User: The target is a DNA-binding Lrp family transcriptional regulator: MKPIFVQLQCEPGKTYDVADAIYKTELVSELYSTSGEYDLLLKVYLPQEEDIGKFINQNIVNIPGIVRSLTTLTFTAF

The starting antibody Fv, numbered sequentially along each chain: VH: QITLKESGPTLVKPTQTLTLTCTVSGFSLAIHNIHWIRQPPGKALEWLGVIDLEGDKYYNAAFMSRLTITKDNSKNQVVLTMNNMDPVDTATYYCARERAPRKPIAYWGQGTLVTVSS VL: DIQMTQSPSSLSASVGDRVTITCKASQDISDKLAWYQQKPGKAPKLLIYDASTHYTGVPDRFSGSGYGTDFTFTISSLQPEDIATYFCQQYYSLPWTFGQGTKLEIK

Structure prediction before any mutation:
């Protein structure tokens, strides 16, 4: 299984509420707070057949307090 | 509510094939890994194998020659098949889900005791 | 395969006591160590994962520590409902392996 990475920008003051909601989905393998333009970094494992855009919208981006997201696909693990 | 439930025969004779079905609810098999783990009476848990979210299977080498794990995502079912049962295979058999992919088990079925005797 | 050696095999303590159980891995497993509680006739319950992280709803009296090969599980103040068998599990590599358990009894 290869992961994808999702970065989330949260509304001011909402980062911990969003992180808690993401933790409770039990869909995310690793969850970090980050500095810079984005506030959270998620490591997610999905099957190849899964529509990644639909999955992210239905399970992640619909959480209140998220401003925008960036999904990074991966190809090779070294 | 996340649940897993093992079903199948509770008594098998030596040399017979055991088939157990794990029926899951409250989550999708398409995005979660399912493990089979057994516990002989009074002994440590033994990991048997896993079927991952992509359908790839990984077996404990000690059981690999007689163990098969399959799943049907649309039926919410994971099936364990173990050939050539022996009295030493008497154990409680569990199906189980990881907390999240690559994390330890957080959800266990209630378990089913399978007795192997003549 | 990574062997998990747990000690002691059994332990008797009084309510309010501090209880310590150890688990040693036969090779480096980083922090990929979980602790479970199992009561007779029941499936195990996850208490601690990643060596020291509490699973949801686990009381603060339970804790874990360690890294590499040597891990410790502690109950800071033993309660009557803590009577169970406790065991460790590594999930660093397949096959996953479990300690043989520590049976905890109240005096």
């Amino acid at each position: 299984m290869k992961p994808i990475f999702v970065q989330l920008q949260c509304e001011p003051g909402k980062t911990y509420d969003v992180a808690d909601a993401i933790y409770k989905t039990e869909l995310v393998s690793e969850l970090y707070s980050t500095s810079g333009e984005y506030d959270l970094l998620l490591k997610v494992y999905l099957p190849q057949e899964e529509d990644i855009g639909k999955f992210i919208n239905q399970n992640i981006v619909n959480i209140p307090g998220i401003v925008r997201s960036l999904t990074t696909l991966t190809f090779t693990a070294f | 509510q996340i649940t897993l439930k093992e079903s199948g025969p509770t008594l098998v004779k030596p040399t017979q094939t055991l088939t157990l079905t794990c029926t899951v609810s409250g989550f999708s098999l398409a995005i979660h890994n399912i493990h089979w783990i057994r516990q002989p009476p009074g002994k440590a848990l033994e990991w048997l194998g896993v079927i991952d979210l992509e359908g790839d299977k990984y077996y404990n080498a000690a059981f690999m020659s007689r163990l098969t794990i399959t799943k049907d995502n649309s039926k919410n079912q994971v099936v364990l098949t173990m050939n050539n049962m022996d009295p030493v295979d008497t154990a409680t058999y569990y199906c189980a889900r990881e907390r999240a992919p690559r994390k330890p088990i957080a959800y266990w079925g209630q378990g089913t005791l399978v007795t192997v005797s003549s | 395969d990574i062997q998990m050696t747990q000690s002691p095999s059994s332990l008797s303590a009084s309510v309010g006591d501090r209880v310590t159980i150890t688990c040693k891995a036969s090779q480096d497993i980083s922090d990929k160590l979980a602790w479970y509680q199992q009561k007779p006739g029941k499936a195990p319950k996850l208490l601690i994962y990643d060596a020291s992280t509490h699973y949801t709803g686990v009381p603060d009296r339970f804790s874990g520590s360690g890294y590499g090969t040597d891990f410790t599980f502690t109950i800071s103040s033993l309660q009557p409902e803590d009577i169970a068998t406790y065991f460790c599990q590594q999930y660093y590599s397949l096959p996953w392996t479990f300690g043989q358990g520590t049976k905890l009894e109240i005096k």

Expert: All structures and binding effects here are computed predictions, not measurements.

User: Heavy N33 grazes target M1. Quick sanity check on N33V: gain, loss, or wash?

Expert: A predicted wash, so the start remains the incumbent. Valine makes no lasting contact, and despite some shifts elsewhere, this position seems to contribute little.

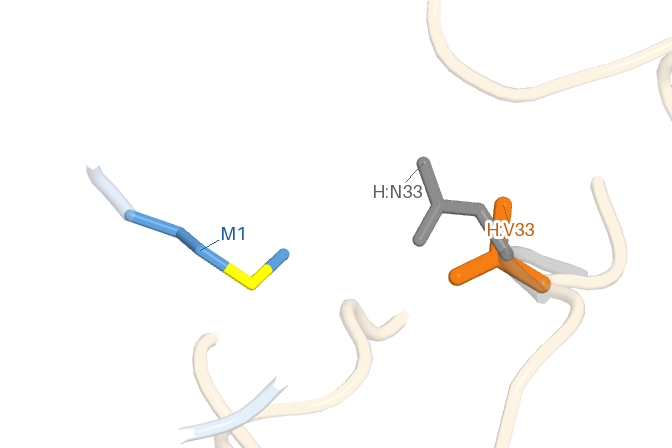
Heavy N33V near target M1, with the old side chain gray, the new orange and target residues blue. These views use one predicted model apiece and draw its polar contacts as dashes; a bond that most other predictions lack is treated as absent in the text.

User: Heavy R99 and light Y49 hydrogen-bond to target Y23, while heavy P101 meets target S29 and Y45. Is heavy R99Y and P101L plus light Y49F predicted to bind more strongly?

Expert: No, it appears to bind far more weakly. No reliable pose emerges, and no single substitution can be blamed.

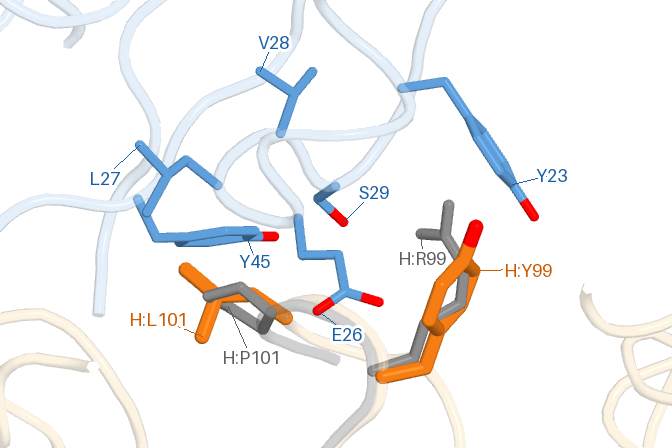
Heavy P101L and R99Y, overlaid on the incumbent's pose, near target Y23, S29 and Y45.

User: Heavy K103 rests against target S29. What's the binding outcome of K103S with heavy R99S and light Y49N, which replace target Y23's partners?

Expert: A large predicted reduction, again without a dependable pose. The shorter side chains may collectively fail to reach the target.

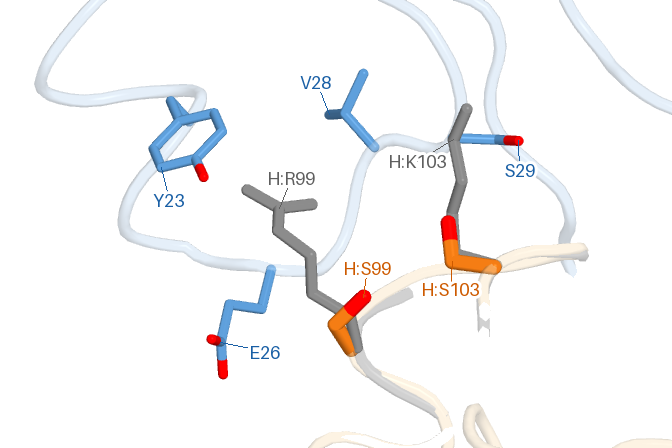
Heavy R99S and K103S, overlaid on the incumbent's pose, near target Y23 and S29.

User: Heavy P101 touches target Y45, and its backbone hydrogen-bonds to target S29. P101W alone: gain, loss, or wash?

Expert: A large predicted loss. The candidate cannot be placed with confidence; tryptophan is plausibly too bulky where the CDR-H3 backbone approaches so closely.

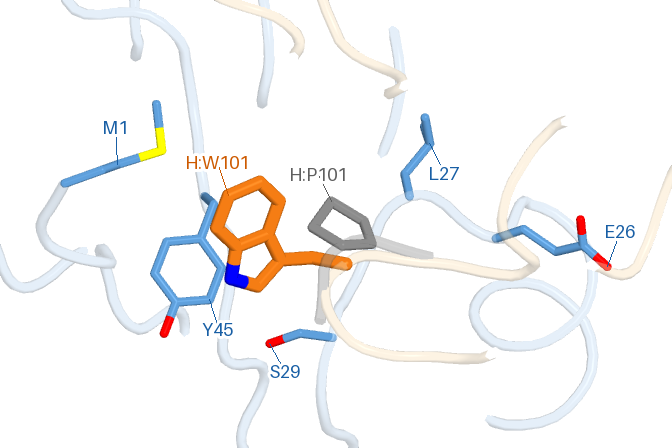
Heavy P101W near target S29 and Y45.

User: Heavy I31, in CDR-H1, lies against target L27 and F55. Is I31Y predicted to bind more strongly?

Expert: Yes, it appears to bind far more strongly and becomes the incumbent. Tyrosine keeps those contacts, reaches target L46 and P47, and hydrogen-bonds to target E50. Its ring probably covers the hydrophobic patch more fully, outweighing heavy R99's lost bond to target Y23's backbone.

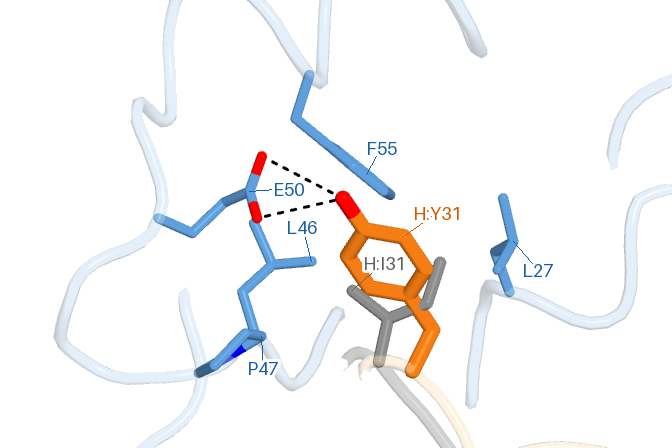
Heavy I31Y among target L27, L46, P47, E50 and F55.

User: With that carried forward, what's the binding outcome of heavy P101A, at the contact with target S29 and Y45?

Expert: No meaningful predicted shift, so proline stays. Alanine preserves both the backbone bond and the packing, suggesting that the proline ring is dispensable.

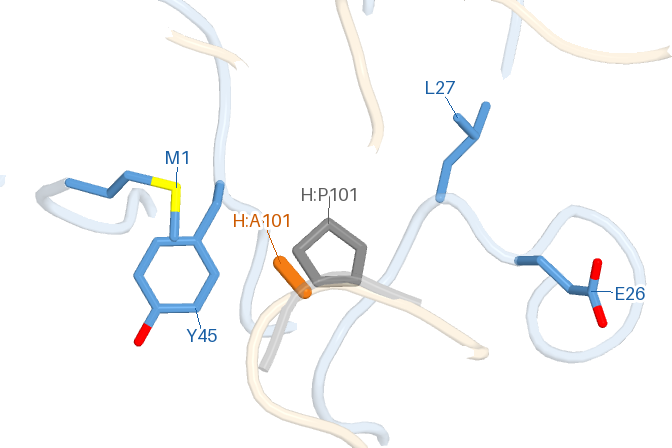
Heavy P101A near target L27 and Y45.

User: Heavy A100 sits against target E26. Quick check on A100K: gain, loss, or wash?

Expert: A large predicted loss. Lysine touches target S29 instead of pairing with the acidic E26. A long, charged side chain may fit poorly here.

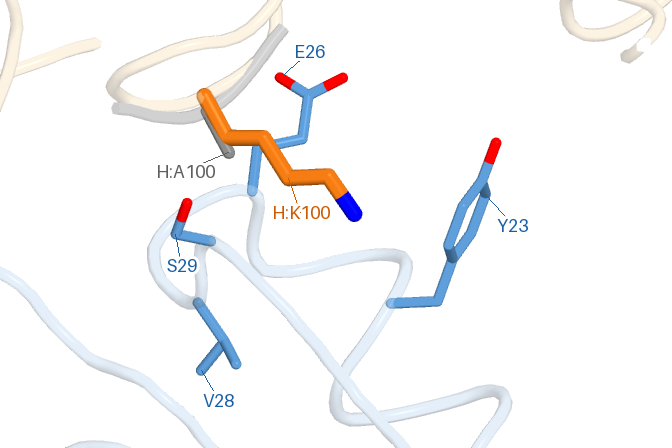
Heavy A100K near target E26 and S29.

User: At that same contact with target E26, is heavy A100R predicted to bind more strongly?

Expert: No, it appears much weaker. Arginine still touches target E26 and adds hydrogen bonds to the backbone of target V28 and S29, so contacts don't explain the drop. As with lysine, accommodating bulk and charge may cost too much.

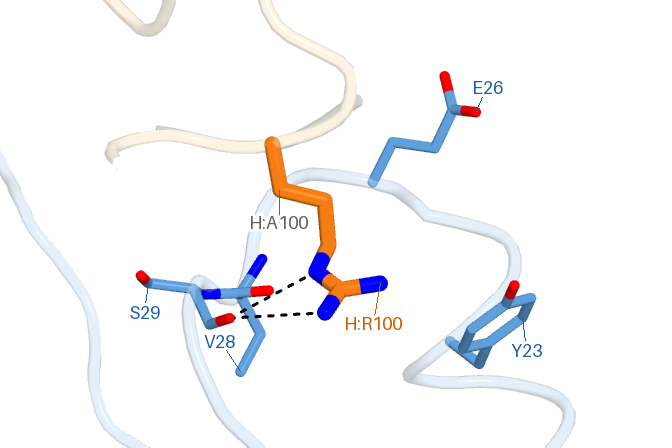
Heavy A100R near target E26, V28 and S29.

User: Heavy R102, in CDR-H3, leans on target M1 and Y45. What's the binding outcome of R102F?

Expert: A predicted improvement, making this the incumbent. Phenylalanine keeps the same partners, and heavy E54 gains contact with target Q48. An uncharged ring likely suits methionine and tyrosine better than arginine does.

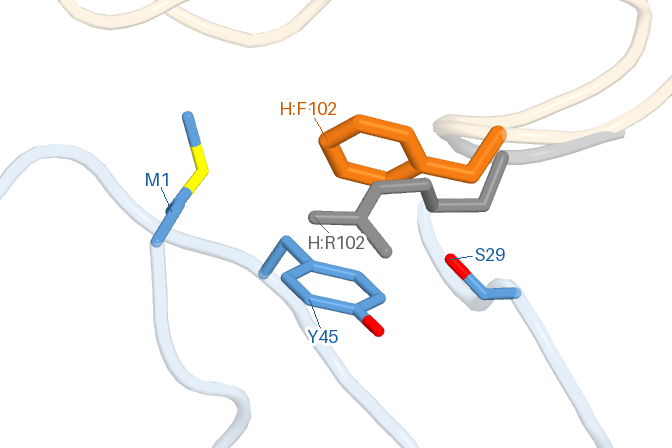
Heavy R102F beside target M1 and Y45.

User: Heavy E54 touches target M1 and P47 and bonds to target Q48's backbone. Combine E54Y with heavy P101N and light Y49W, at the contacts with target S29 and Y23: gain, loss, or wash?

Expert: A large predicted loss. Heavy Y54 bonds to target L46's backbone instead, heavy N101 keeps proline's contacts, and light W49 loses the bond to target Y23. Heavy D52 and A100 also lose contacts. Crowding could contribute, but the substitutions' effects can't be separated.

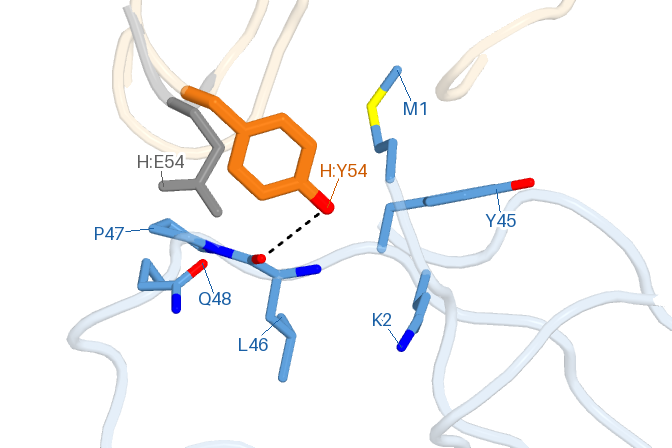
Heavy E54Y near target M1, L46, P47 and Q48.

User: Heavy Y31 and Y107 hydrogen-bond to target E50 and E26 respectively, and heavy F102 touches target M1 and Y45. Is the Y31F, F102L and Y107F candidate predicted to bind more strongly?

Expert: No, it appears weaker. The packing partners remain, but both hydrogen bonds vanish. That suggests the hydroxyls help, although the smaller leucine could also be responsible.

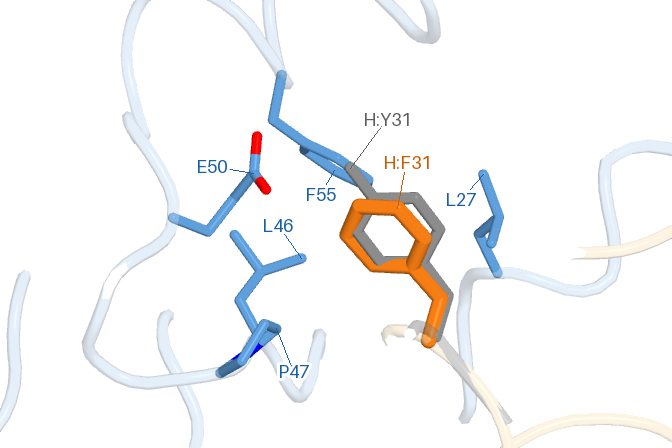
Heavy Y31F near target L27, E50 and F55.

User: Heavy D52 touches target M1, heavy E54 spans target M1, P47 and Q48, and heavy K103 now only brushes target S29 and E30. What's the outcome of D52Y, E54D and K103H?

Expert: A predicted improvement, and all three enter the incumbent. Heavy Y52 and D54 both contact target M1, while heavy H103 settles against target S29 and bonds to its backbone. That bond or aromatic packing on methionine may outweigh the contacts lost at heavy positions 54 and 101, but no substitution earns individual credit.

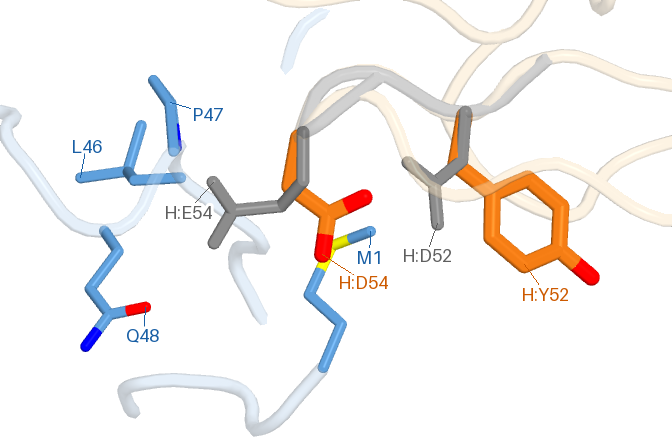
Heavy E54D and D52Y near target M1, P47 and Q48.

User: Heavy L53, in CDR-H2, nestles among target M1, Y45, L46 and P47. L53D: gain, loss, or wash?

Expert: A large predicted loss. Aspartate gives up target Y45 and L46, and heavy Y31 loses target P47. A short, charged side chain probably suits this nonpolar surface poorly.

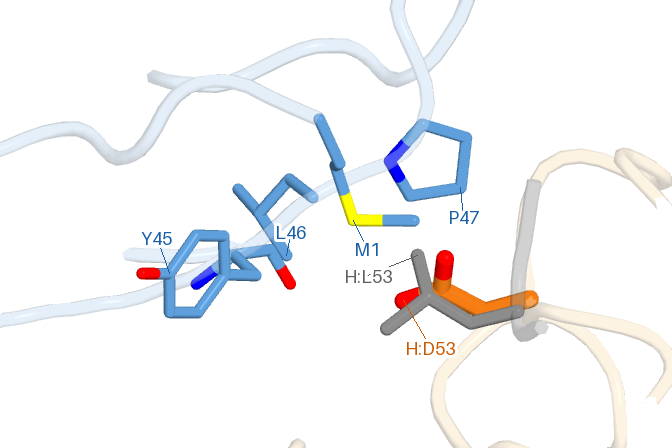
Heavy L53D among target M1, Y45, L46 and P47.

User: Heavy F102 meets target M1 and Y45, while heavy Y107 and light Y49 bond to target E26 and Y23. Is heavy F102Y and Y107L plus light Y49L predicted to bind more strongly?

Expert: No, it appears to bind more weakly. Heavy Y102 retains its partners, but the leucines scarcely reach theirs. The missing hydrogen bonds are a plausible cause, though not an isolated one.

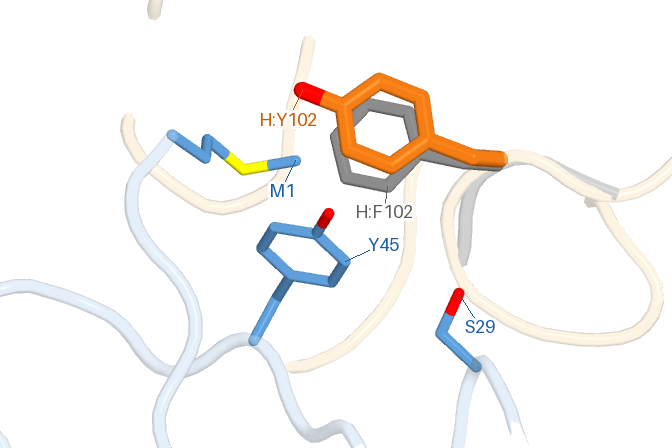
Heavy F102Y beside target M1 and Y45.

User: In the incumbent, heavy P101 makes only its backbone bond to target S29. What's the binding outcome of P101K?

Expert: A large predicted reduction. Lysine keeps that bond and adds contact with target M1 and Y45, but heavy A100 loses target E26. Alongside tryptophan and alanine, this suggests the position needs something compact.

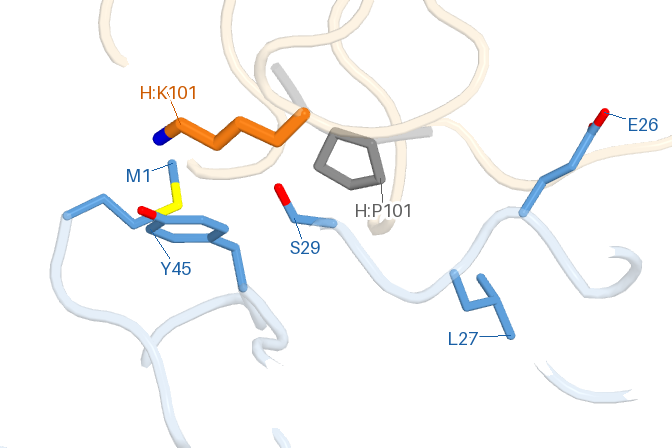
Heavy P101K near target M1, S29 and Y45.

User: Heavy P104, heavy I105 and light D31 have no persistent target contacts. Heavy P104K and I105L with light D31N: gain, loss, or wash?

Expert: A large predicted loss. Heavy K104 skims target Y23, and the others stay out of contact. Among wider shifts, heavy P101 loses its bond to target S29 and heavy F102 leaves target Y45, suggesting that CDR-H3 changes shape.

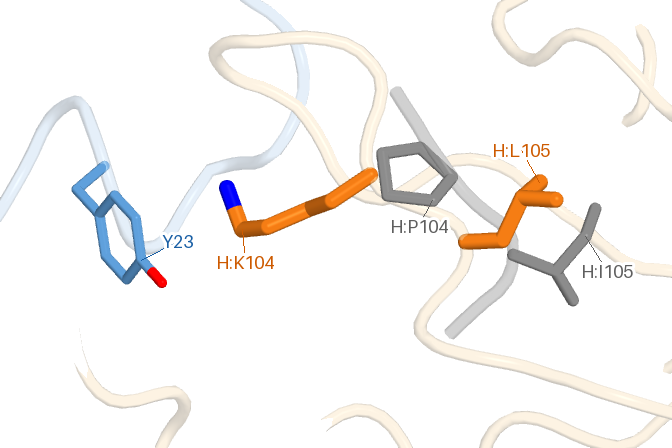
Heavy P104K and I105L near target Y23.

User: Back to heavy L53, against target M1, Y45, L46 and P47. Is L53K predicted to bind more strongly?

Expert: No, it appears far weaker. Lysine keeps those neighbors and bonds to target Y45's backbone, but heavy Y31 loses target L46 and P47. Charge of either sign seems unwelcome here.

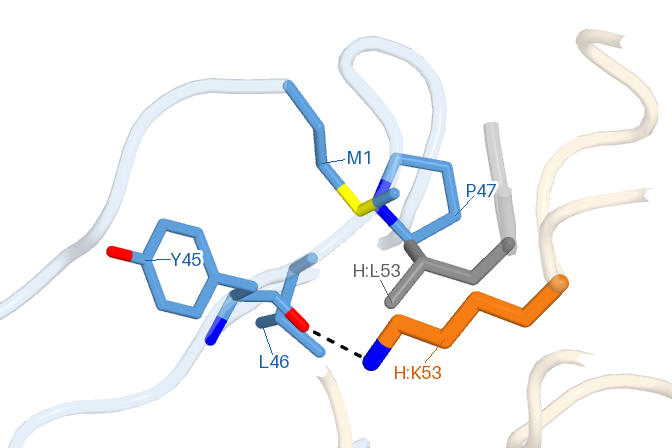
Heavy L53K among target M1, Y45, L46 and P47.

User: Light D31, in CDR-L1, has no stable target partner. What's the binding outcome of D31N alone?

Expert: No meaningful predicted shift, so the incumbent stays. Asparagine finds no partner either. This points to heavy P104K, I105L or both as the likely cause of their candidate's loss.

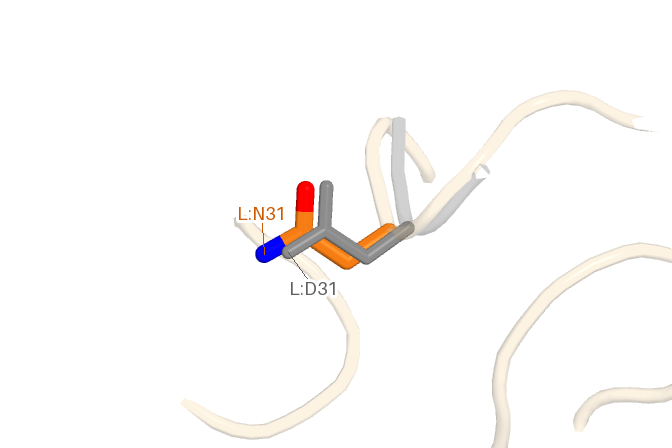
Light D31N, with no target residue close enough to draw.

User: Which candidate is best overall, and what does this target want?

Expert: The best carries heavy I31Y, D52Y, E54D, R102F and K103H, and is predicted to bind far better than the start, with a confidently modelled interface: VH: QITLKESGPTLVKPTQTLTLTCTVSGFSLAYHNIHWIRQPPGKALEWLGVIYLDGDKYYNAAFMSRLTITKDNSKNQVVLTMNNMDPVDTATYYCARERAPFHPIAYWGQGTLVTVSS VL: DIQMTQSPSSLSASVGDRVTITCKASQDISDKLAWYQQKPGKAPKLLIYDASTHYTGVPDRFSGSGYGTDFTFTISSLQPEDIATYFCQQYYSLPWTFGQGTKLEIK

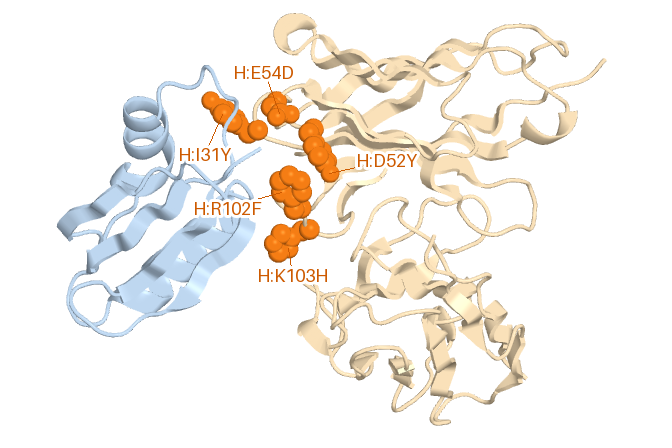
The final complex, with the target pale blue, the binder pale orange and substituted side chains as orange spheres.

The predictions favor tyrosine at heavy 31, covering the patch around target L27 and F55 and bonding to target E50. Around target M1 and Y45, they prefer nonpolar heavy L53 and aromatic heavy F102. Heavy Y52, D54 and H103 are supported as a set.

They also favor keeping heavy A100 small and heavy 101 compact, as proline or alanine, with its backbone bonded to target S29. The best candidate retains heavy R97's salt bridge to target E26, which no substitution tests, and the hydrogen bonds of heavy Y107 and light Y49, which are tested only in combinations.

They disfavor charge at heavy 53, long or bulky side chains at heavy 100 and 101, and changing heavy P104 and I105 together, even when such substitutions add contacts.